Mutating a minibinder against a PsbP C-terminal domain-containing protein

The target, a PsbP C-terminal domain-containing protein from Nocardioides sp. Root190: MLRTNVQAIEAAVHRPMSPLFQTSATAHAADMTSAENPVDQPLLPTHDLTVVVPRQWVTRRAPERGIAVTARARTVPASGFPPGLVLQTAPRADDPVETLRSQLTDLEVEDSDAFDLEGRPVTYLRFSHRVGVSDVMCEQWRWVVDGAAVTLTASMARDDYADYCDVFEEVAASVEFRPVRRAA

The starting binder, 69 residues long: MTEEERFNRAFYRALYRVVKGDPTGLLQFLAFRYGAPLNMDGAEAVAWAREELPEMPQPLLDILAQKRR

Co-folded model of the target and the binder:
Amino acid sequence: MLRTNVQAIEAAVHRPMSPLFQTSATAHAADMTSAENPVDQPLLPTHDLTVVVPRQWVTRRAPERGIAVTARARTVPASGFPPGLVLQTAPRADDPVETLRSQLTDLEVEDSDAFDLEGRPVTYLRFSHRVGVSDVMCEQWRWVVDGAAVTLTASMARDDYADYCDVFEEVAASVEFRPVRRAA
Amino acid sequence: MTEEERFNRAFYRALYRVVKGDPTGLLQFLAFRYGAPLNMDGAEAVAWAREELPEMPQPLLDILAQKRR
Repeated sequence: MLRTNVQAIEAAVHRPMSPLFQTSATAHAADMTSAENPVDQPLLPTHDLTVVVPRQWVTRRAPERGIAVTARARTVPASGFPPGLVLQTAPRADDPVETLRSQLTDLEVEDSDAFDLEGRPVTYLRFSHRVGVSDVMCEQWRWVVDGAAVTLTASMARDDYADYCDVFEEVAASVEFRPVRRAA
Repeated sequence: MTEEERFNRAFYRALYRVVKGDPTGLLQFLAFRYGAPLNMDGAEAVAWAREELPEMPQPLLDILAQKRR
């Protein structure tokens, strides 16, 4: 049982190579694996949703609740905060930042962007909040597909961001929406 | 005891130490990790957690029960 997930990425980060090499070495999480095809109740009417997550992470699915996958590391970092992610459908919002702000009194948005990720428009937020003693950083990628919002949300302690950001970026880049025919 | 049970115990112990009695922070963790609604009071949040995370230990449920809307 190699420390295949985050530990492998940390090791790769300590071997200085070109940025491209380091990205590939960080993505060297060859310990990544596909989440299975959507279950018999698809999350979207016209697309199958797939994602690649670290193989050694603990995963669960709840498609009846709009959750494609949750995944969390098997080890708890020295920060004490267990890192993880959820990929899910969500209510569509005209202004996701304002929606989060209206729900949370102490939300701090640290970065906001919109770009094409693997050929699809995505909006990205990096925000932080406090969970007890932990300064928690979250990253959220948001797609709108077939009129529905789909989010990937990663959470980790701020002190662990450098150790996990490349893994979460690779997970986000792996999200695919493949058109399918449904019975009419 | 299975490896998954040991893993869950370590996970929830770490979460309990981090949460430090903060029900709002705990609910936000559940929202951003497991999709919990943010606008719940403690009774609603405990009911949600019992249904969606049945392995959650009672000490965390006791913290969550203190959430004010």

The site has a hydrophobic loop surface around target F81, P82 and V131, a second nonpolar patch at L100, L104 and F127, and several arginines: R60, R65, R72 and R74. The binder meets it mainly with its first two helices.

All structures and outcomes here are computed predictions, with no affinity measurements behind them. Each mutant is made from, and compared with, the best design so far, called the parent.

Mutant 1. Problem: Binder V18, in helix 1, nestles against target G80, F81 and V131 and shares a backbone hydrogen bond with V133. What does V18→A do? Solution: Predicted affinity falls, so valine stays. Alanine keeps the backbone bond but loses all three packing partners, probably because a lone methyl group cannot reach them.

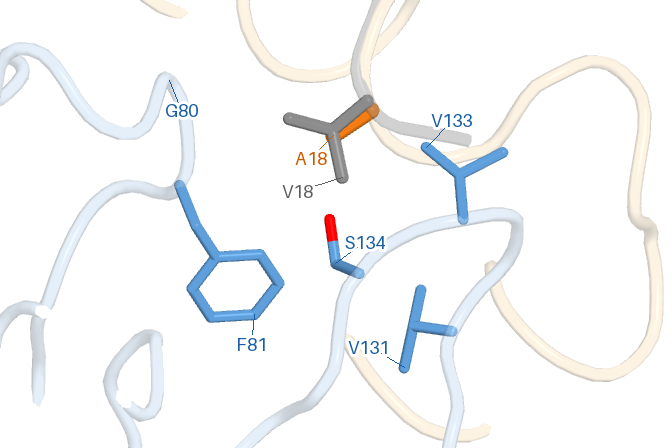
V18→A beside target G80, F81, V131, V133 and S134, with the old side chain gray, the new one orange and target residues blue. Here and below, any dashes link polar atoms that lie close in one sampled model; the text follows the consensus of the predictions, so the two can differ.

Mutant 2. Problem: Binder F29, in helix 2, rests on target F81 and V131. How does F29→M fare? Solution: It is a far poorer predicted binder and is dropped. Methionine touches the same residues, but binder V18 loses its backbone bond to target V133. A flexible chain may brace these loops less well than a ring.

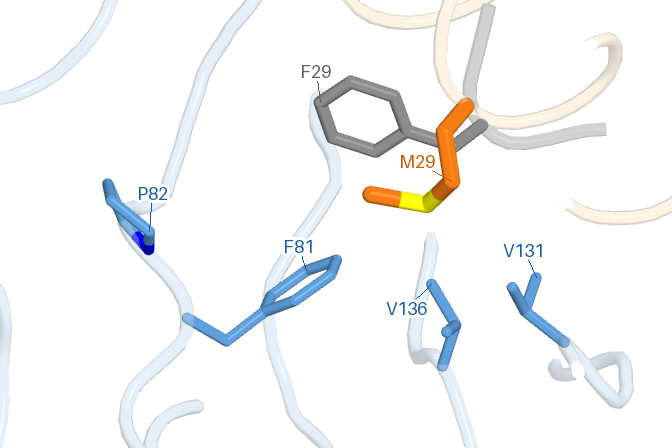
F29→M with target F81, P82, V131 and V136.

Mutant 3. Problem: What if the same phenylalanine, against target F81 and V131, gains a hydroxyl through F29→Y? Solution: Predicted affinity is far lower, and F29 remains. The mutant cannot be placed reliably on the target, so no contacts explain this. Perhaps the hydroxyl finds neither room nor a partner.

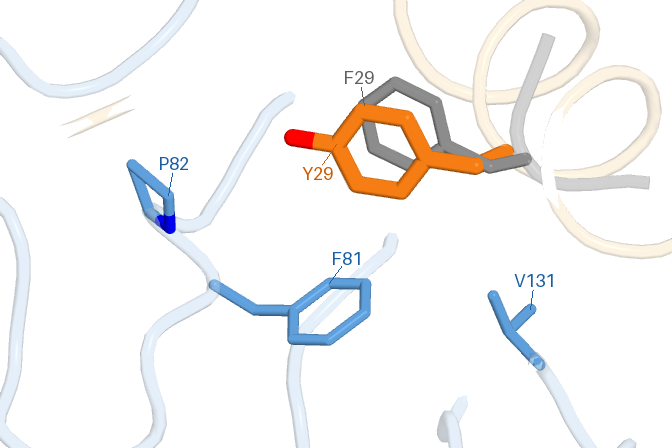
F29→Y with target F81, P82 and V131.

Mutant 4. Problem: Binder A10, in helix 1, just grazes target V76. What follows from A10→Q? Solution: Predicted affinity rises, making this the parent. Glutamine only brushes target R74, while binder R33 picks up target L85. These small shifts do not clearly explain the gain.

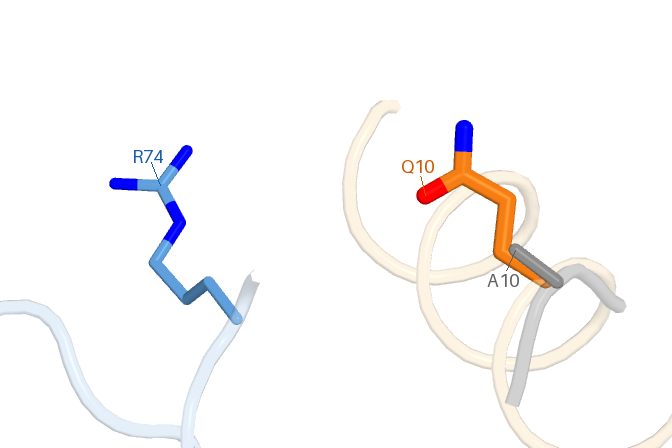
A10→Q near target R74.

Mutant 5. Problem: Binder F7, in helix 1, leans on target R74. What happens with F7→D? Solution: The mutant is superior by the score and becomes the parent. Aspartate forms a salt bridge with target R74, touches V58 and hydrogen-bonds through its backbone to R72. A negative charge plausibly suits these arginines better than a nonpolar ring.

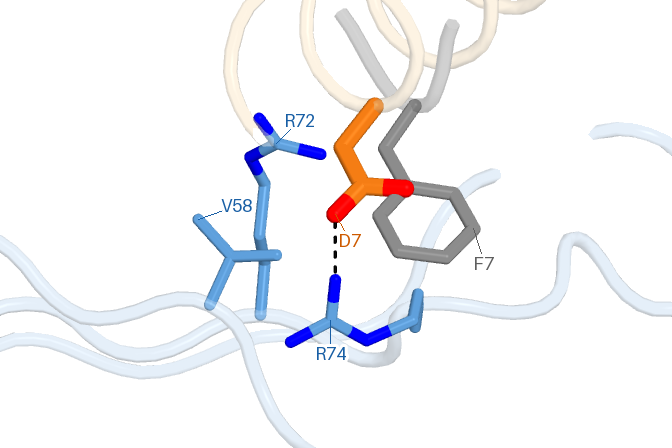
F7→D with target V58, R72 and R74.

Mutant 6. Problem: Binder N8, in helix 1, hydrogen-bonds to target R72. Binder E52, in helix 3, makes a salt bridge with target R65 and a backbone bond to R60. What do N8→Q and E52→Q do together? Solution: Predicted affinity falls sharply, and neither is kept. Q8 hardly reaches R72, while Q52 loses the R60 bond and trades its salt bridge for a hydrogen bond. Either mutation could be responsible.

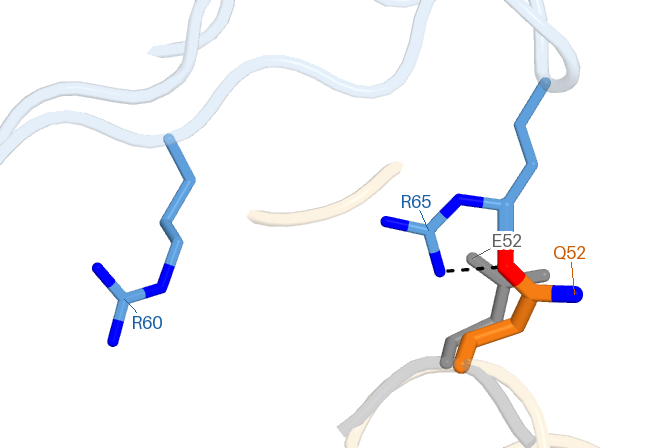
E52→Q with target R60 and R65.

Mutant 7. Problem: Binder Y34, in helix 2, lies against target T70. What is the effect of Y34→H? Solution: The mutant is much less likely to bind, by the model, and is set aside. Histidine leaves T70 and only skims target R60 and I67, apparently giving up a contact for little in return.

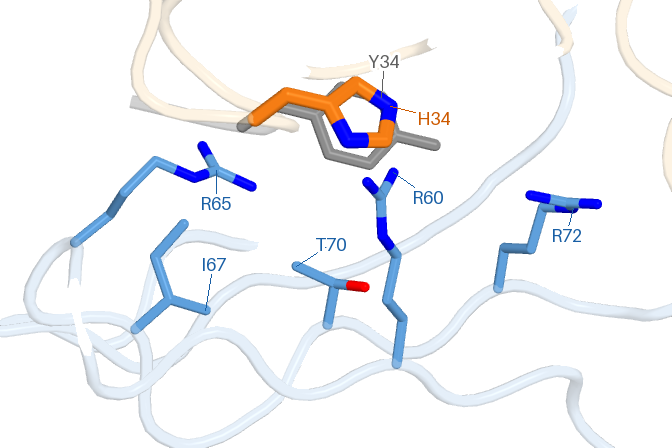
Y34→H among target R60, R65, I67, T70 and R72.

Mutant 8. Problem: Binder F11, in helix 1, presses against target R72 and P82. How does F11→Q compare? Solution: Predicted affinity is about the same, and the parent stands. Glutamine keeps both contacts and adds a hydrogen bond to R72, which may offset the lost ring.

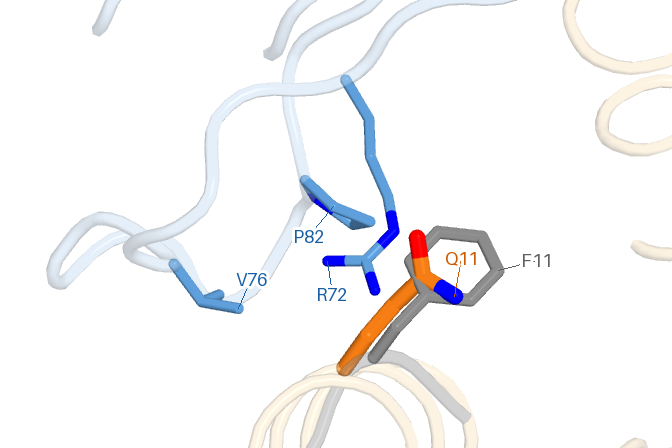
F11→Q with target R72, V76 and P82.

Mutant 9. Problem: Binder F32, in helix 2, contacts target L100, L104, F127, H129 and C138, while binder loop residue L53 scarcely meets target R60. What comes of F32→M with L53→F? Solution: This is a better predicted binder, and both mutations carry forward. M32 retains L100, L104 and F127, F53 settles against R60, and binder Q28 gains hydrogen bonds to target Q103 and T105. The added contacts may explain the gain, but neither mutation can be credited alone.

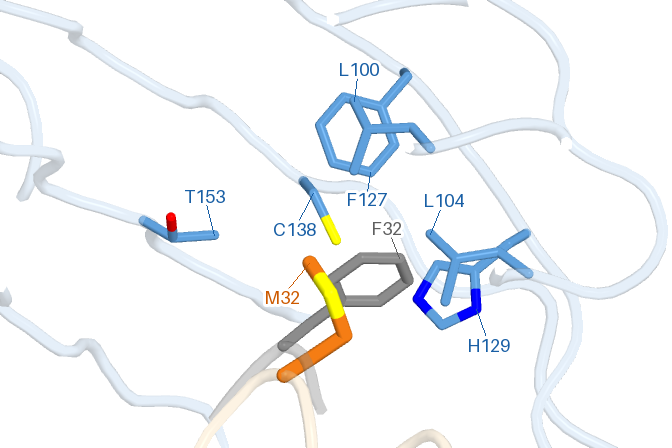
F32→M with target L100, L104, F127, H129, C138 and T153.

Mutant 10. Problem: In helix 2, binder F29 touches target F81, and binder R33 lies on target G84 while hydrogen-bonding to S155 and the P82 backbone. What about F29→T plus R33→E? Solution: The pair is far inferior by the score and is discarded. T29 still touches F81, and E33 meets F81, G84 and S155, but both arginine hydrogen bonds vanish. Binder V18 also loses its backbone bond, suggesting a wider disturbance along the target loops.

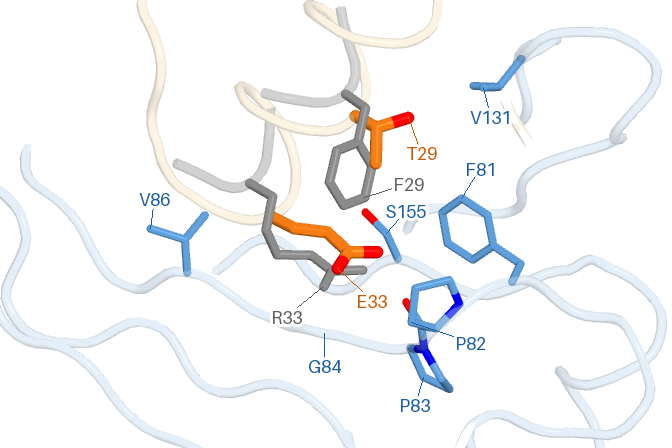
R33→E and F29→T with target F81, P82, P83, G84, V86, V131 and S155.

Mutant 11. Problem: What does R33→E do alone, replacing the arginine that meets target P82, G84 and S155? Solution: Predicted affinity is lower, so R33 stays. Glutamate bonds to the G84 backbone, which seemingly cannot replace the two original hydrogen bonds. The drop is smaller than with the pair, implying that F29→T adds its own cost there.

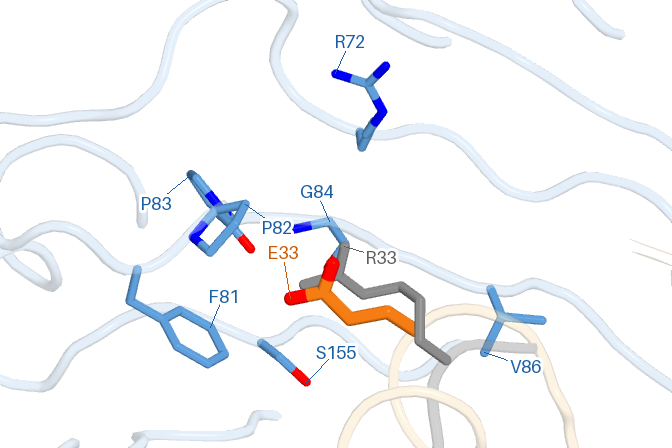
R33→E with target R72, F81, P82, P83, G84, V86 and S155.

Mutant 12. Problem: Binder A14, in helix 1, touches target V76, and binder E52 pairs with target R65 close to E64. How do A14→V and E52→K fare together? Solution: Predicted affinity falls steeply, leaving the parent in place. V14 adds contact with target P82. K52 forms a salt bridge with E64 but puts a positive charge beside R65. That repulsion is a plausible cause, though the bulkier valine may contribute.

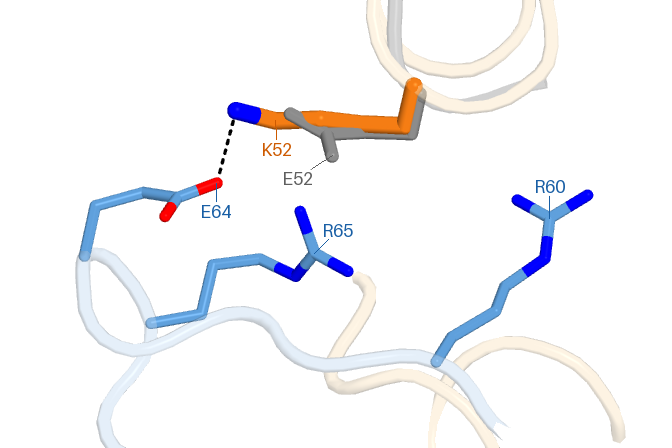
E52→K with target R60, E64 and R65.

Mutant 13. Problem: Binder Y34 rests on target T70 and now bonds through its backbone to R65. What does Y34→E change? Solution: The mutant is roughly level by the score, and tyrosine is retained. Glutamate preserves both contacts and adds a salt bridge with target R60. Unlike histidine, it keeps T70 and complements a nearby charge, which may make up for the ring.

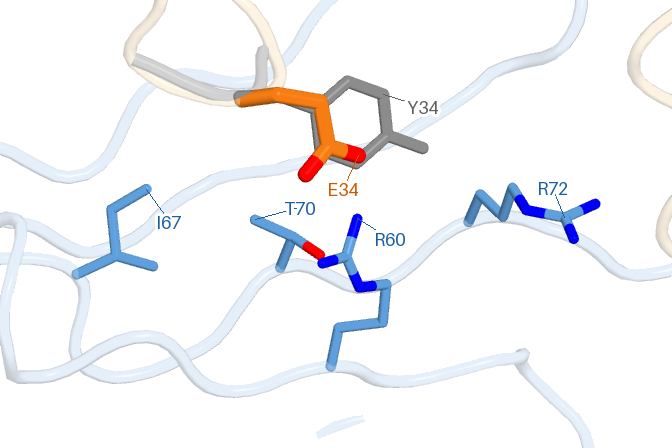
Y34→E with target R60, I67, T70 and R72.

Mutant 14. Problem: Binder V18 still meets target G80, F81, V131 and V133. What does V18→A do in the current parent? Solution: By the model, it is far less likely to bind, and valine stays. No dependable bound structure emerges, though the packing lost in mutant 1 offers a likely reason.

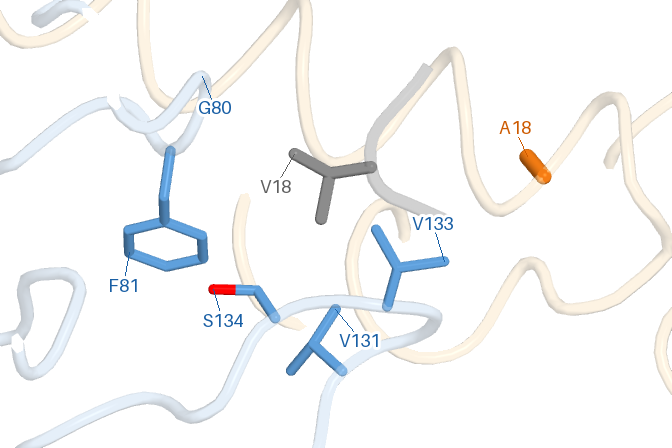
V18→A laid onto the parent's pose, with target G80, F81, V131, V133 and S134.

Mutant 15. Problem: Binder N8 hydrogen-bonds to target R72. What happens with N8→D? Solution: Predicted affinity hardly moves, and N8 is kept. Aspartate makes a salt bridge with R72, perhaps gaining no more than it costs to strip water from the charge.

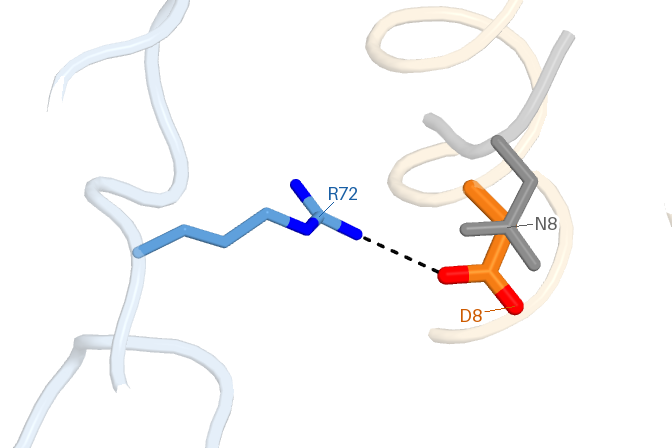
N8→D beside target R72.

Mutant 16. Problem: Binder R17, in helix 1, makes only glancing contact with target V133. How does R17→I fare? Solution: Predicted affinity is essentially unchanged, and the parent stands. Isoleucine likewise just grazes V133, suggesting that this position contributes little to the interface.

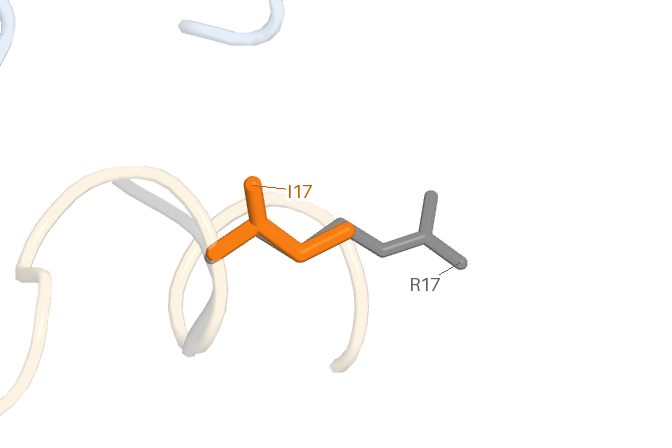
R17→I, with no target residue close enough to draw.

The best design overall is mutant 9, carrying F7→D, A10→Q, F32→M and L53→F. It is a far better predicted binder than the start, and its interface is modelled with confidence.

Its sequence: MTEEERDNRQFYRALYRVVKGDPTGLLQFLAMRYGAPLNMDGAEAVAWAREEFPEMPQPLLDILAQKRR

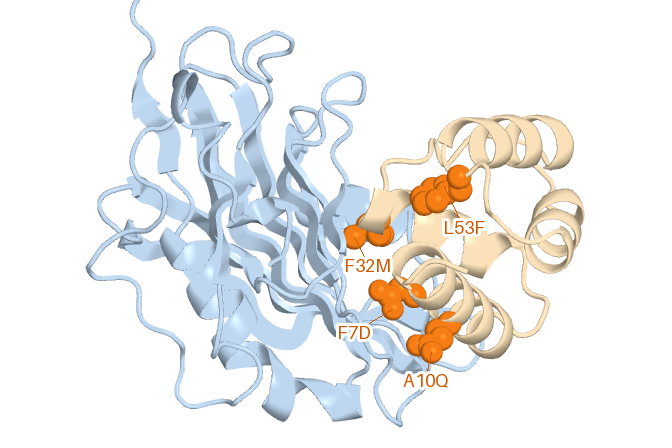
The whole final complex, with the target pale blue, the binder pale orange and side chains that differ from the start as orange spheres.

The predictions favor a close hydrophobic fit around target F81, supplied by binder V18 and F29. They disfavor alanine at 18 and methionine, tyrosine and probably threonine at 29. Nearby, they prefer binder R33, with its hydrogen bonds to target P82 and S155, over glutamate.

Near the target's arginines, the favored design has acids: binder D7 faces R74 and binder E52 faces R65. Neutralizing or reversing E52 looks risky, although that evidence comes only from paired mutations. Extra salt bridges are no guarantee, since acids at binder positions 8 and 34 merely break even. Position 34 appears to need a side chain that reaches target T70, as tyrosine and glutamate do and histidine does not.

The predictions also favor binder Q10, for unclear reasons, and the combination of M32 on the target's L100, L104 and F127 patch with F53 against target R60. There is some freedom at binder positions 11 and 17, which tolerate glutamine and isoleucine respectively.